# Designing a minibinder against a DUF2288 protein

Our target is the DUF2288 domain-containing protein from Saccharophagus degradans.

Target sequence: MTDKDPFAHLTPPNADDEDIHVTLMKQTAIISWRELQRFFAAGKVIEVARGVDLVNVGLALVEDNAAAIKEWMDKEQVQIIPDTTAAQFVETDASVWALAVAPWVLVQQVEPAPKH

Starting minibinder: QALPPGESARERARRMLLLHIRYMERKAAGLPPESEEMREAAREYERFRRIRRGANRLYAILLNQ

Computed backbone of the complex, before any changes:
């Protein structure tokens, strides 16, 4: 079923001269959480904590850097999005930084205005 | 309907992520997958990885469908 990958139409040919890191930076965007609900339902959403570079996490996935991903997971900086976090995003109609690295969608909370 | 024995949807997703990560780790060490489940996870990982080189900036537009 590889030909029916839900991401197939989202992956144009990359320019041969462009660094993959630059490509990932250009593909990071703010998206409303509502647009990501189907990926959340499929268990494909990874939360990246603030203070960790979302693009570097995406790069580690692309480059098969297991050690980096494992270290971030051990520190709870990278994890399958907790249900409580996802519920909060629905309740607040949140937008998130998003970067798709199939089969995963990485999300990071946009820095909110200070509460104090 | 009851959930699968002892495993929530999030727990299943986390287990799948861990299988992908473990596979990446073993691949870097030149070692084969350790189990049938890991071999299935490896096939899915490599299939998606070989098809994808990165995400498209049009991703947000397409998600508005």
């Amino acid at each position: 079923m590889t030909d029916k990958d839900p991401f197939a139409h989202l992956t144009p040919p990359n320019a041969d001269d462009e660094d993959i890191h630059v490509t990932l930076m250009k593909q990071t965007a703010i998206i409303s959480w509502r647009e990501l609900q189907r990926f959340f339902a499929a268990g494909k959403v990874i939360e990246v904590a603030r203070g960790v570079d979302l693009v570097n996490v995406g790069l580690a996935l692309v480059e098969d850097n297991a050690a980096a991903i494992k270290e971030w997971m051990d520190k709870e900086q990278v994890q399958i999005i907790p249900d409580t976090t996802a519920a909060q995003f629905v309740e607040t109609d949140a937008s998130v930084w998003a970067l798709a690295v199939a089969p995963w969608v990485l999300v990071q909370q946009v820095e909110p205005a200070p509460k104090h | 309907q009851a959930l699968p024995p002892g495993e929530s949807a999030r727990e299943r997703a986390r287990r799948m992520l861990l299988l992908h990560i473990r596979y990446m780790e073993r691949k870097a060490a030149g070692l084969p997958p350790e189990s049938e489940e890991m071999r299935e996870a490896a096939r899915e990982y490599e299939r998606f990885r070989r098809i994808r080189r990165g995400a498209n900036r049009l991703y947000a537009i397409l998600l508005n469908q």

The structures and binding effects that follow may be plausible, but all are computed rather than measured.

## 1. L17S+L18F+R57N+L62M

This variant is predicted to bind far more weakly than the parent, our best design so far, and cannot be placed reliably on the target. In the parent's first helix, L17 nestles against target I46, M73, I80 and W104, while L18 meets target M73. A small, polar serine probably leaves that greasy patch uncovered, though we cannot separate the mutations.

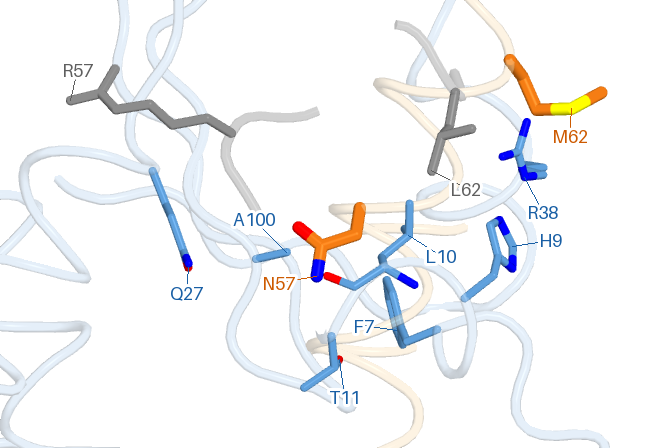
L62M and R57N laid onto the parent's pose near target L10, Q27 and R38, with old side chains gray, new ones orange and target residues blue. Dashes in these pictures mark polar contacts in a single prediction; a bond that most other predictions lack is treated as absent in the text.

## 2. A13V+E25D+Y45W+G54A

The calculation strongly disfavors this set and finds no convincing complex. Binder A13 sits against target G43 and I80, where valine may be crowded. Aspartate may fall short of E25's salt bridge to target K70. And in the second helix, tryptophan lacks the hydroxyl of Y45, which hydrogen-bonds to target D64 and the L61 backbone.

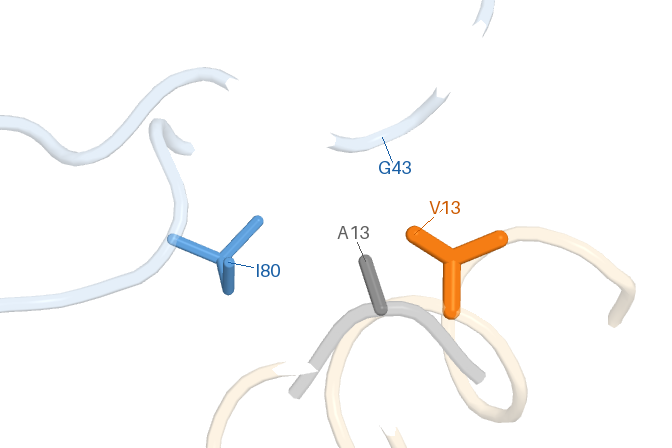
A13V laid onto the parent's pose beside target G43 and I80.

## 3. H20D+L58P+Y59W+I61A

These mutations are predicted to improve binding, and all are carried forward. Look at the third helix, where Y59 rested against target L10. With the binder repositioned, W59 lies among target I31, L36, A98, L99, A100 and V105, and hydrogen-bonds to the target backbone at Q27 and A98. A large ring covering hydrophobic surface is a likely source of the gain.

Binder A61 also picks up target H9, while P58 makes no lasting contact and D20 gives up most of histidine's hold on target W104.

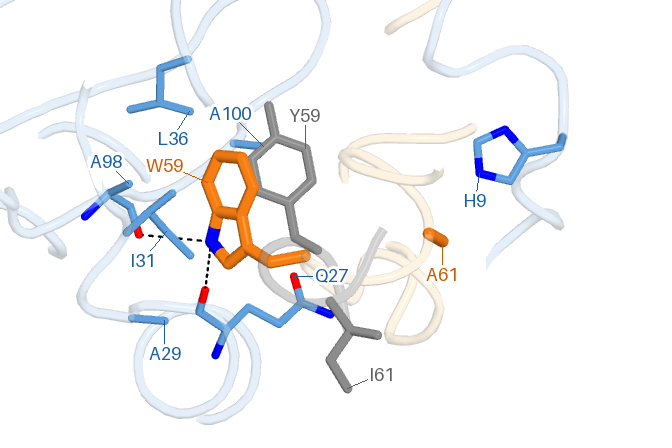
Y59W and I61A with target H9, Q27, I31, L36, A98 and A100.

## 4. A13N+F48K+N56L+W59M

In silico, this variant underperforms badly, with no dependable bound structure. Methionine replaces the broad W59 ring we just gained. Lysine puts a charge where F48 met target F7, A102 and P103, and leucine removes the side chain of N56, a loop residue hydrogen-bonded to target T11. Asparagine may also crowd target G43.

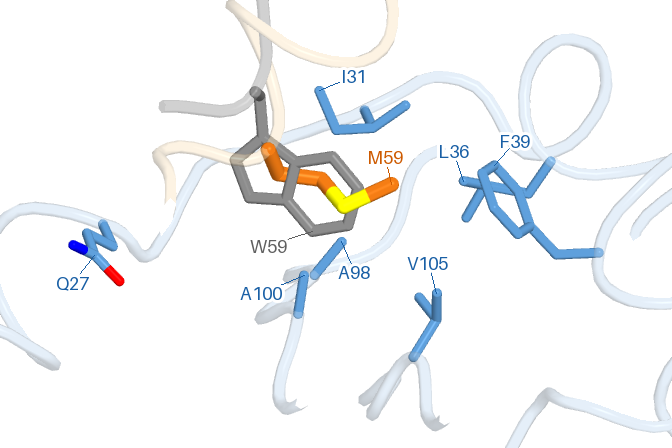
W59M with target I31, L36, F39, A98, A100 and V105.

## 5. P4L+S8T+M38L+F48A

Here we expect a stronger binder, and it becomes the parent. Only binder position 48 touches the target: alanine keeps target A102 and P103 but releases D5 and F7. Meanwhile, binder K27 regains a salt bridge to target D64, and Y45 its bond to the target L61 backbone, although R47 loses target D5. Perhaps the smaller side chain lets the helices settle better, but the mutations away from the interface could contribute too.

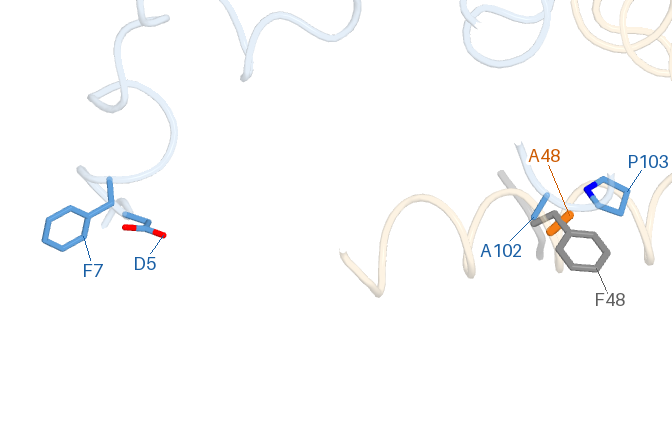
F48A beside target D5, F7, A102 and P103.

## 6. R49A+R57G+W59Y+L63E

This combination is predicted to impair binding, so the parent stays. The binder moves, and Y59 meets target F7, F39 and A100 without tryptophan's backbone bonds or its reach to target I31 and L36. R49A removes a salt bridge to target D64, while L63E trades contact with target I31 and E35 for a salt bridge to R38. The smaller ring is one suspect, and a flexible loop glycine another.

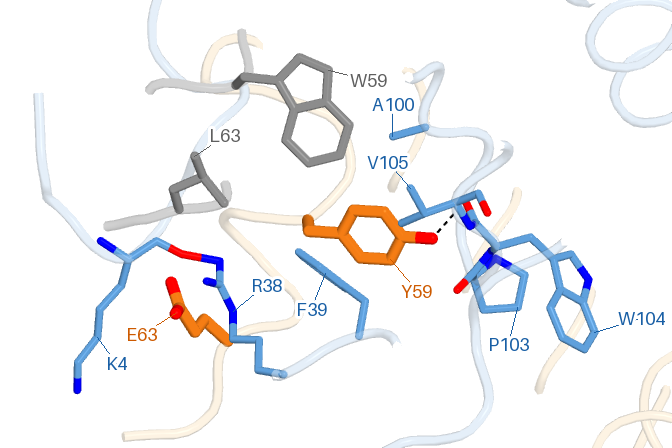
W59Y and L63E near target R38, F39 and A100, with the old binder laid onto the new pose.

## 7. D20H+L38M+A48Y+W59Y

The variant falls far behind the parent in silico. H20 lies against target W104 again, and Y48 meets target V101 and A102. But the binder sits differently, and Y59 only grazes target D5, F7 and A100. Losing tryptophan's hydrophobic contacts plausibly outweighs whatever the other rings add.

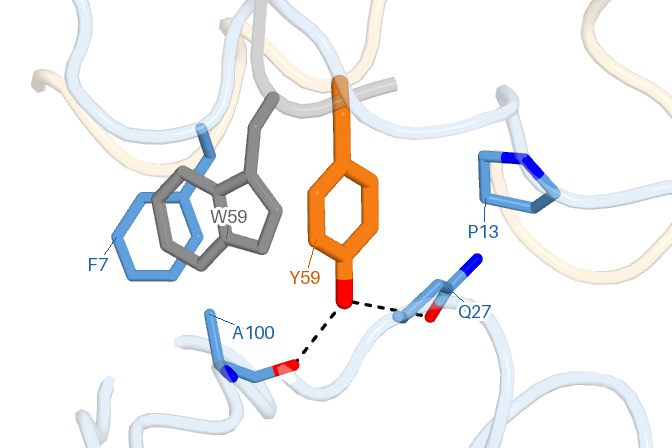
W59Y near target F7, Q27 and A100, with the old binder laid onto the new pose.

## 8. R14M+E25V+R49N+I51K

Binding is predicted to weaken sharply, and no trustworthy complex emerges. The mutations remove both E25's salt bridge to target K70 and R49's to target D64. They also put a charge where I51 leaned on target A102. Together, those losses may be too much.

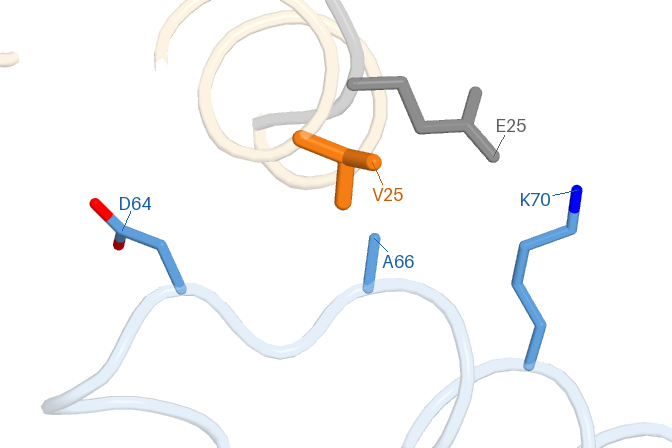
E25V laid onto the parent's pose near target D64, A66 and K70.

## 9. E25I+A48G+I51R+N56Y

The calculation disfavors this variant. Y56 gains contact with target K26 and Q27, including a hydrogen bond to the K26 backbone. However, I25 keeps target A66 without the K70 salt bridge, and G48 and R51 merely brush target A102. The new loop contacts apparently do not repay these losses.

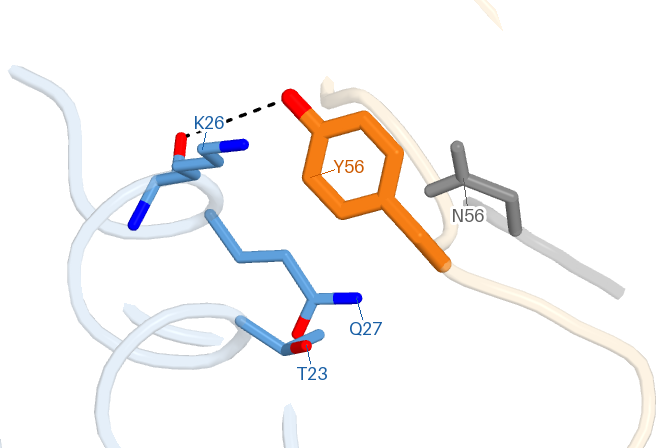
N56Y with target T23, K26 and Q27.

## 10. A13Q+Y45F+R52S+L62Y

We expect a much weaker binder here. Without its hydroxyl, F45 loses the hydrogen bonds to target L61 and D64. Q13 still meets target G43 and I80, S52 keeps a bond to the target A102 backbone, and Y62 adds target F7, L10 and A100. Yet the binder shifts, and its unmutated R10 loses bonds to target Q79 and I81. A mutation's cost may therefore appear elsewhere in the interface.

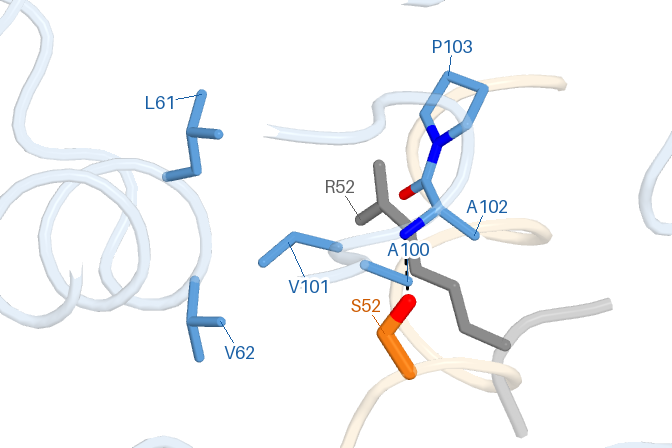
R52S with target V101, A102 and P103.

## 11. R49A+R57N+A60E+L63E

This variant outperforms the parent in silico and replaces it. E63 forms a salt bridge with target R38, while A49 gives up target D64. N57 and E60 have little or no target contact. Binder P58 now rests against target Q27 and A100, and W59 gains target F39 while losing its backbone bonds.

Recall that variant 6 also carried R49A+L63E. The difference must lie in retaining W59, having asparagine rather than glycine at 57, or adding E60.

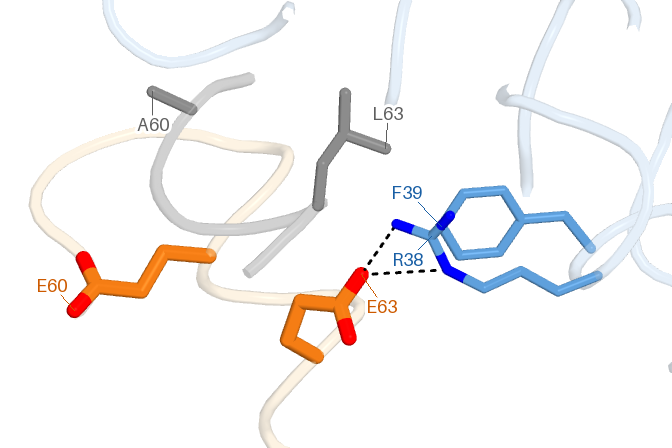
L63E and A60E with target R38 and F39, the old binder laid onto the new pose.

## 12. R10K+I21V+K27S+A61L

These changes are predicted to impair binding severely. R10 hydrogen-bonds to target Q79 and the backbone of I80 and I81, and lies along I80 to P82. Lysine keeps only the I81 bond, adding a salt bridge to target D83. The same charge, it seems, cannot replace arginine's branched hydrogen-bonding group. S27 also loses target D64, whereas V21 keeps its neighbors and L61 makes no sustained contact.

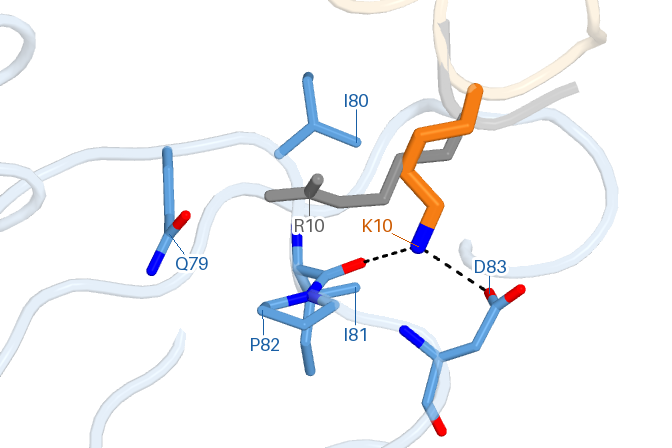
R10K beside target Q79, I80, I81, P82 and D83.

## 13. I21V+R52N+P58Y+W59V

The variant underperforms in silico. V21 and N52 preserve their contacts, which points us toward the third helix. There, valine reaches only target D5 and F7, abandoning the hydrophobic patch that W59 covered. Y58 keeps target A100 but loses Q27.

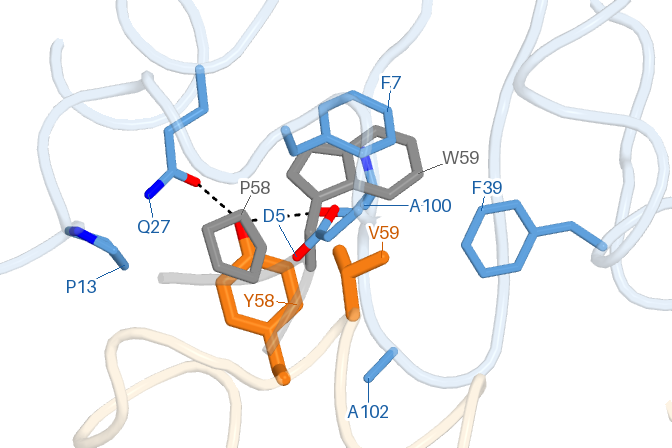
W59V and P58Y with target D5, F7, Q27, F39 and A100.

## 14. R10K+R14K+E25L+L62K

The calculation strongly disfavors these mutations and leaves the binder's placement uncertain. We again lose R10's arginine group and E25's pairing with target K70. In this parent, L62 is tucked against target F39, A100, A102, P103 and V105, probably a poor home for a charged lysine.

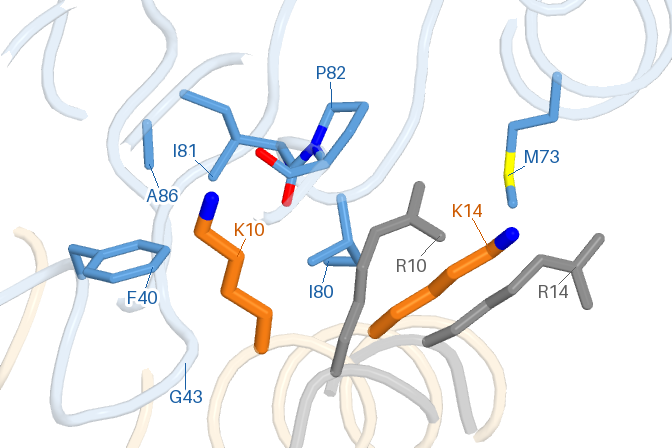
R10K and R14K laid onto the parent's pose near target M73, I80, I81 and P82.

## 15. A13V+L17K+R52M+P58Y

A far weaker binder is expected, with no credible docked structure. L17K brings charge to the hydrophobic patch around target I46, I80 and W104, while valine adds bulk by target G43. Either could unseat the first helix. The mutations also alter R52, beside target V101 and A102, and P58, beside target A100.

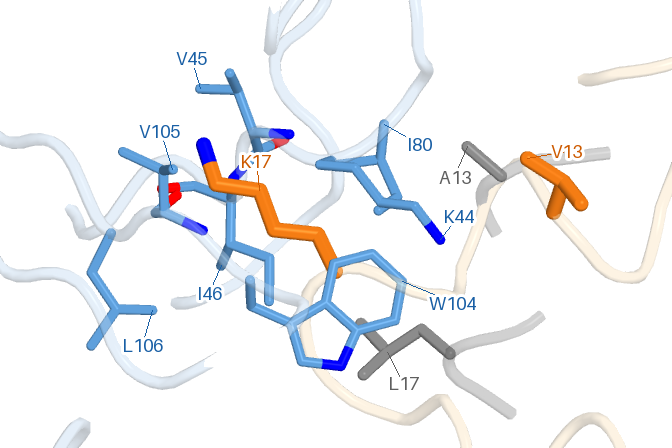
L17K and A13V laid onto the parent's pose near target I46, I80 and W104.

## 16. L17K+L18D+L62K+Q65I

This set is predicted to weaken binding greatly, and again no reliable complex appears. Charges replace leucines at both hydrophobic patches, including L18 against target M73, and burying them is probably costly. Q65I changes a residue touching target P103, with an effect we cannot isolate.

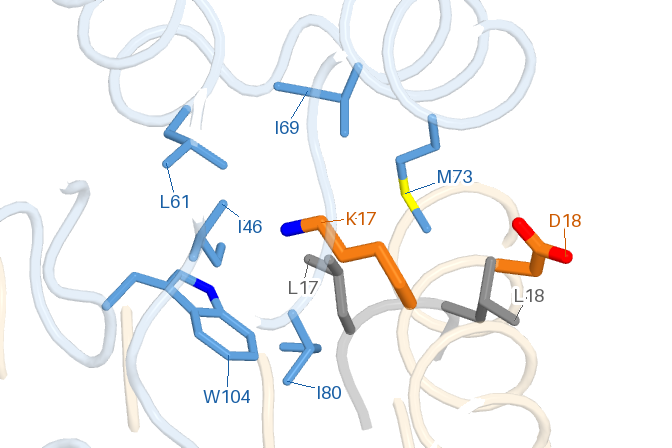
L17K and L18D laid onto the parent's pose near target I46, M73, I80 and W104.

## What the target wants

The best design is variant 11, which combines the mutations of variants 3, 5 and 11. It is expected to bind far more strongly than the starting design, and its interface is modelled with confidence.

Final sequence: QALLPGETARERARRMLLLDIRYMERKAAGLPPESEELREAAREYERAARIRRGANNPWEALENQ

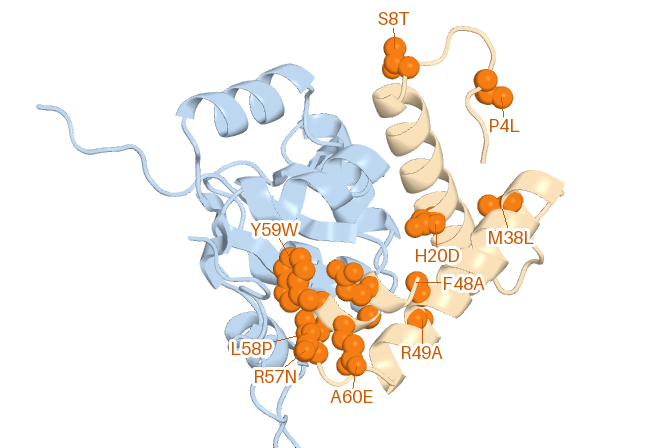
The final complex, with the target pale blue, the binder pale orange and side chains that differ from the start as orange spheres.

Because mutations came in groups, our lessons about single positions are inferences. The predictions favor covering two hydrophobic patches. Binder L17, L18 and I21 cover the surface formed by target I46, I69, M73, I80 and W104. Binder W59 and L62 cover the one around target I31, L36, F39, A100 and V105. Every variant that replaces W59 underperforms.

Around these patches, the calculations favor specific polar partners: binder R10 for target Q79 and the I80 and I81 backbone, Y45 for target L61 and D64, E25 for target K70, and K27 for target D64. Binder E63 pairs with target R38, while R49's salt bridge appears dispensable. Alanine suits binder position 13, against target G43, and position 48, against target A102.

The predictions argue against charged or polar replacements for the interface leucines, a smaller side chain at binder position 59, added bulk at 13, and seemingly conservative swaps such as R10K or Y45F that give up hydrogen bonds.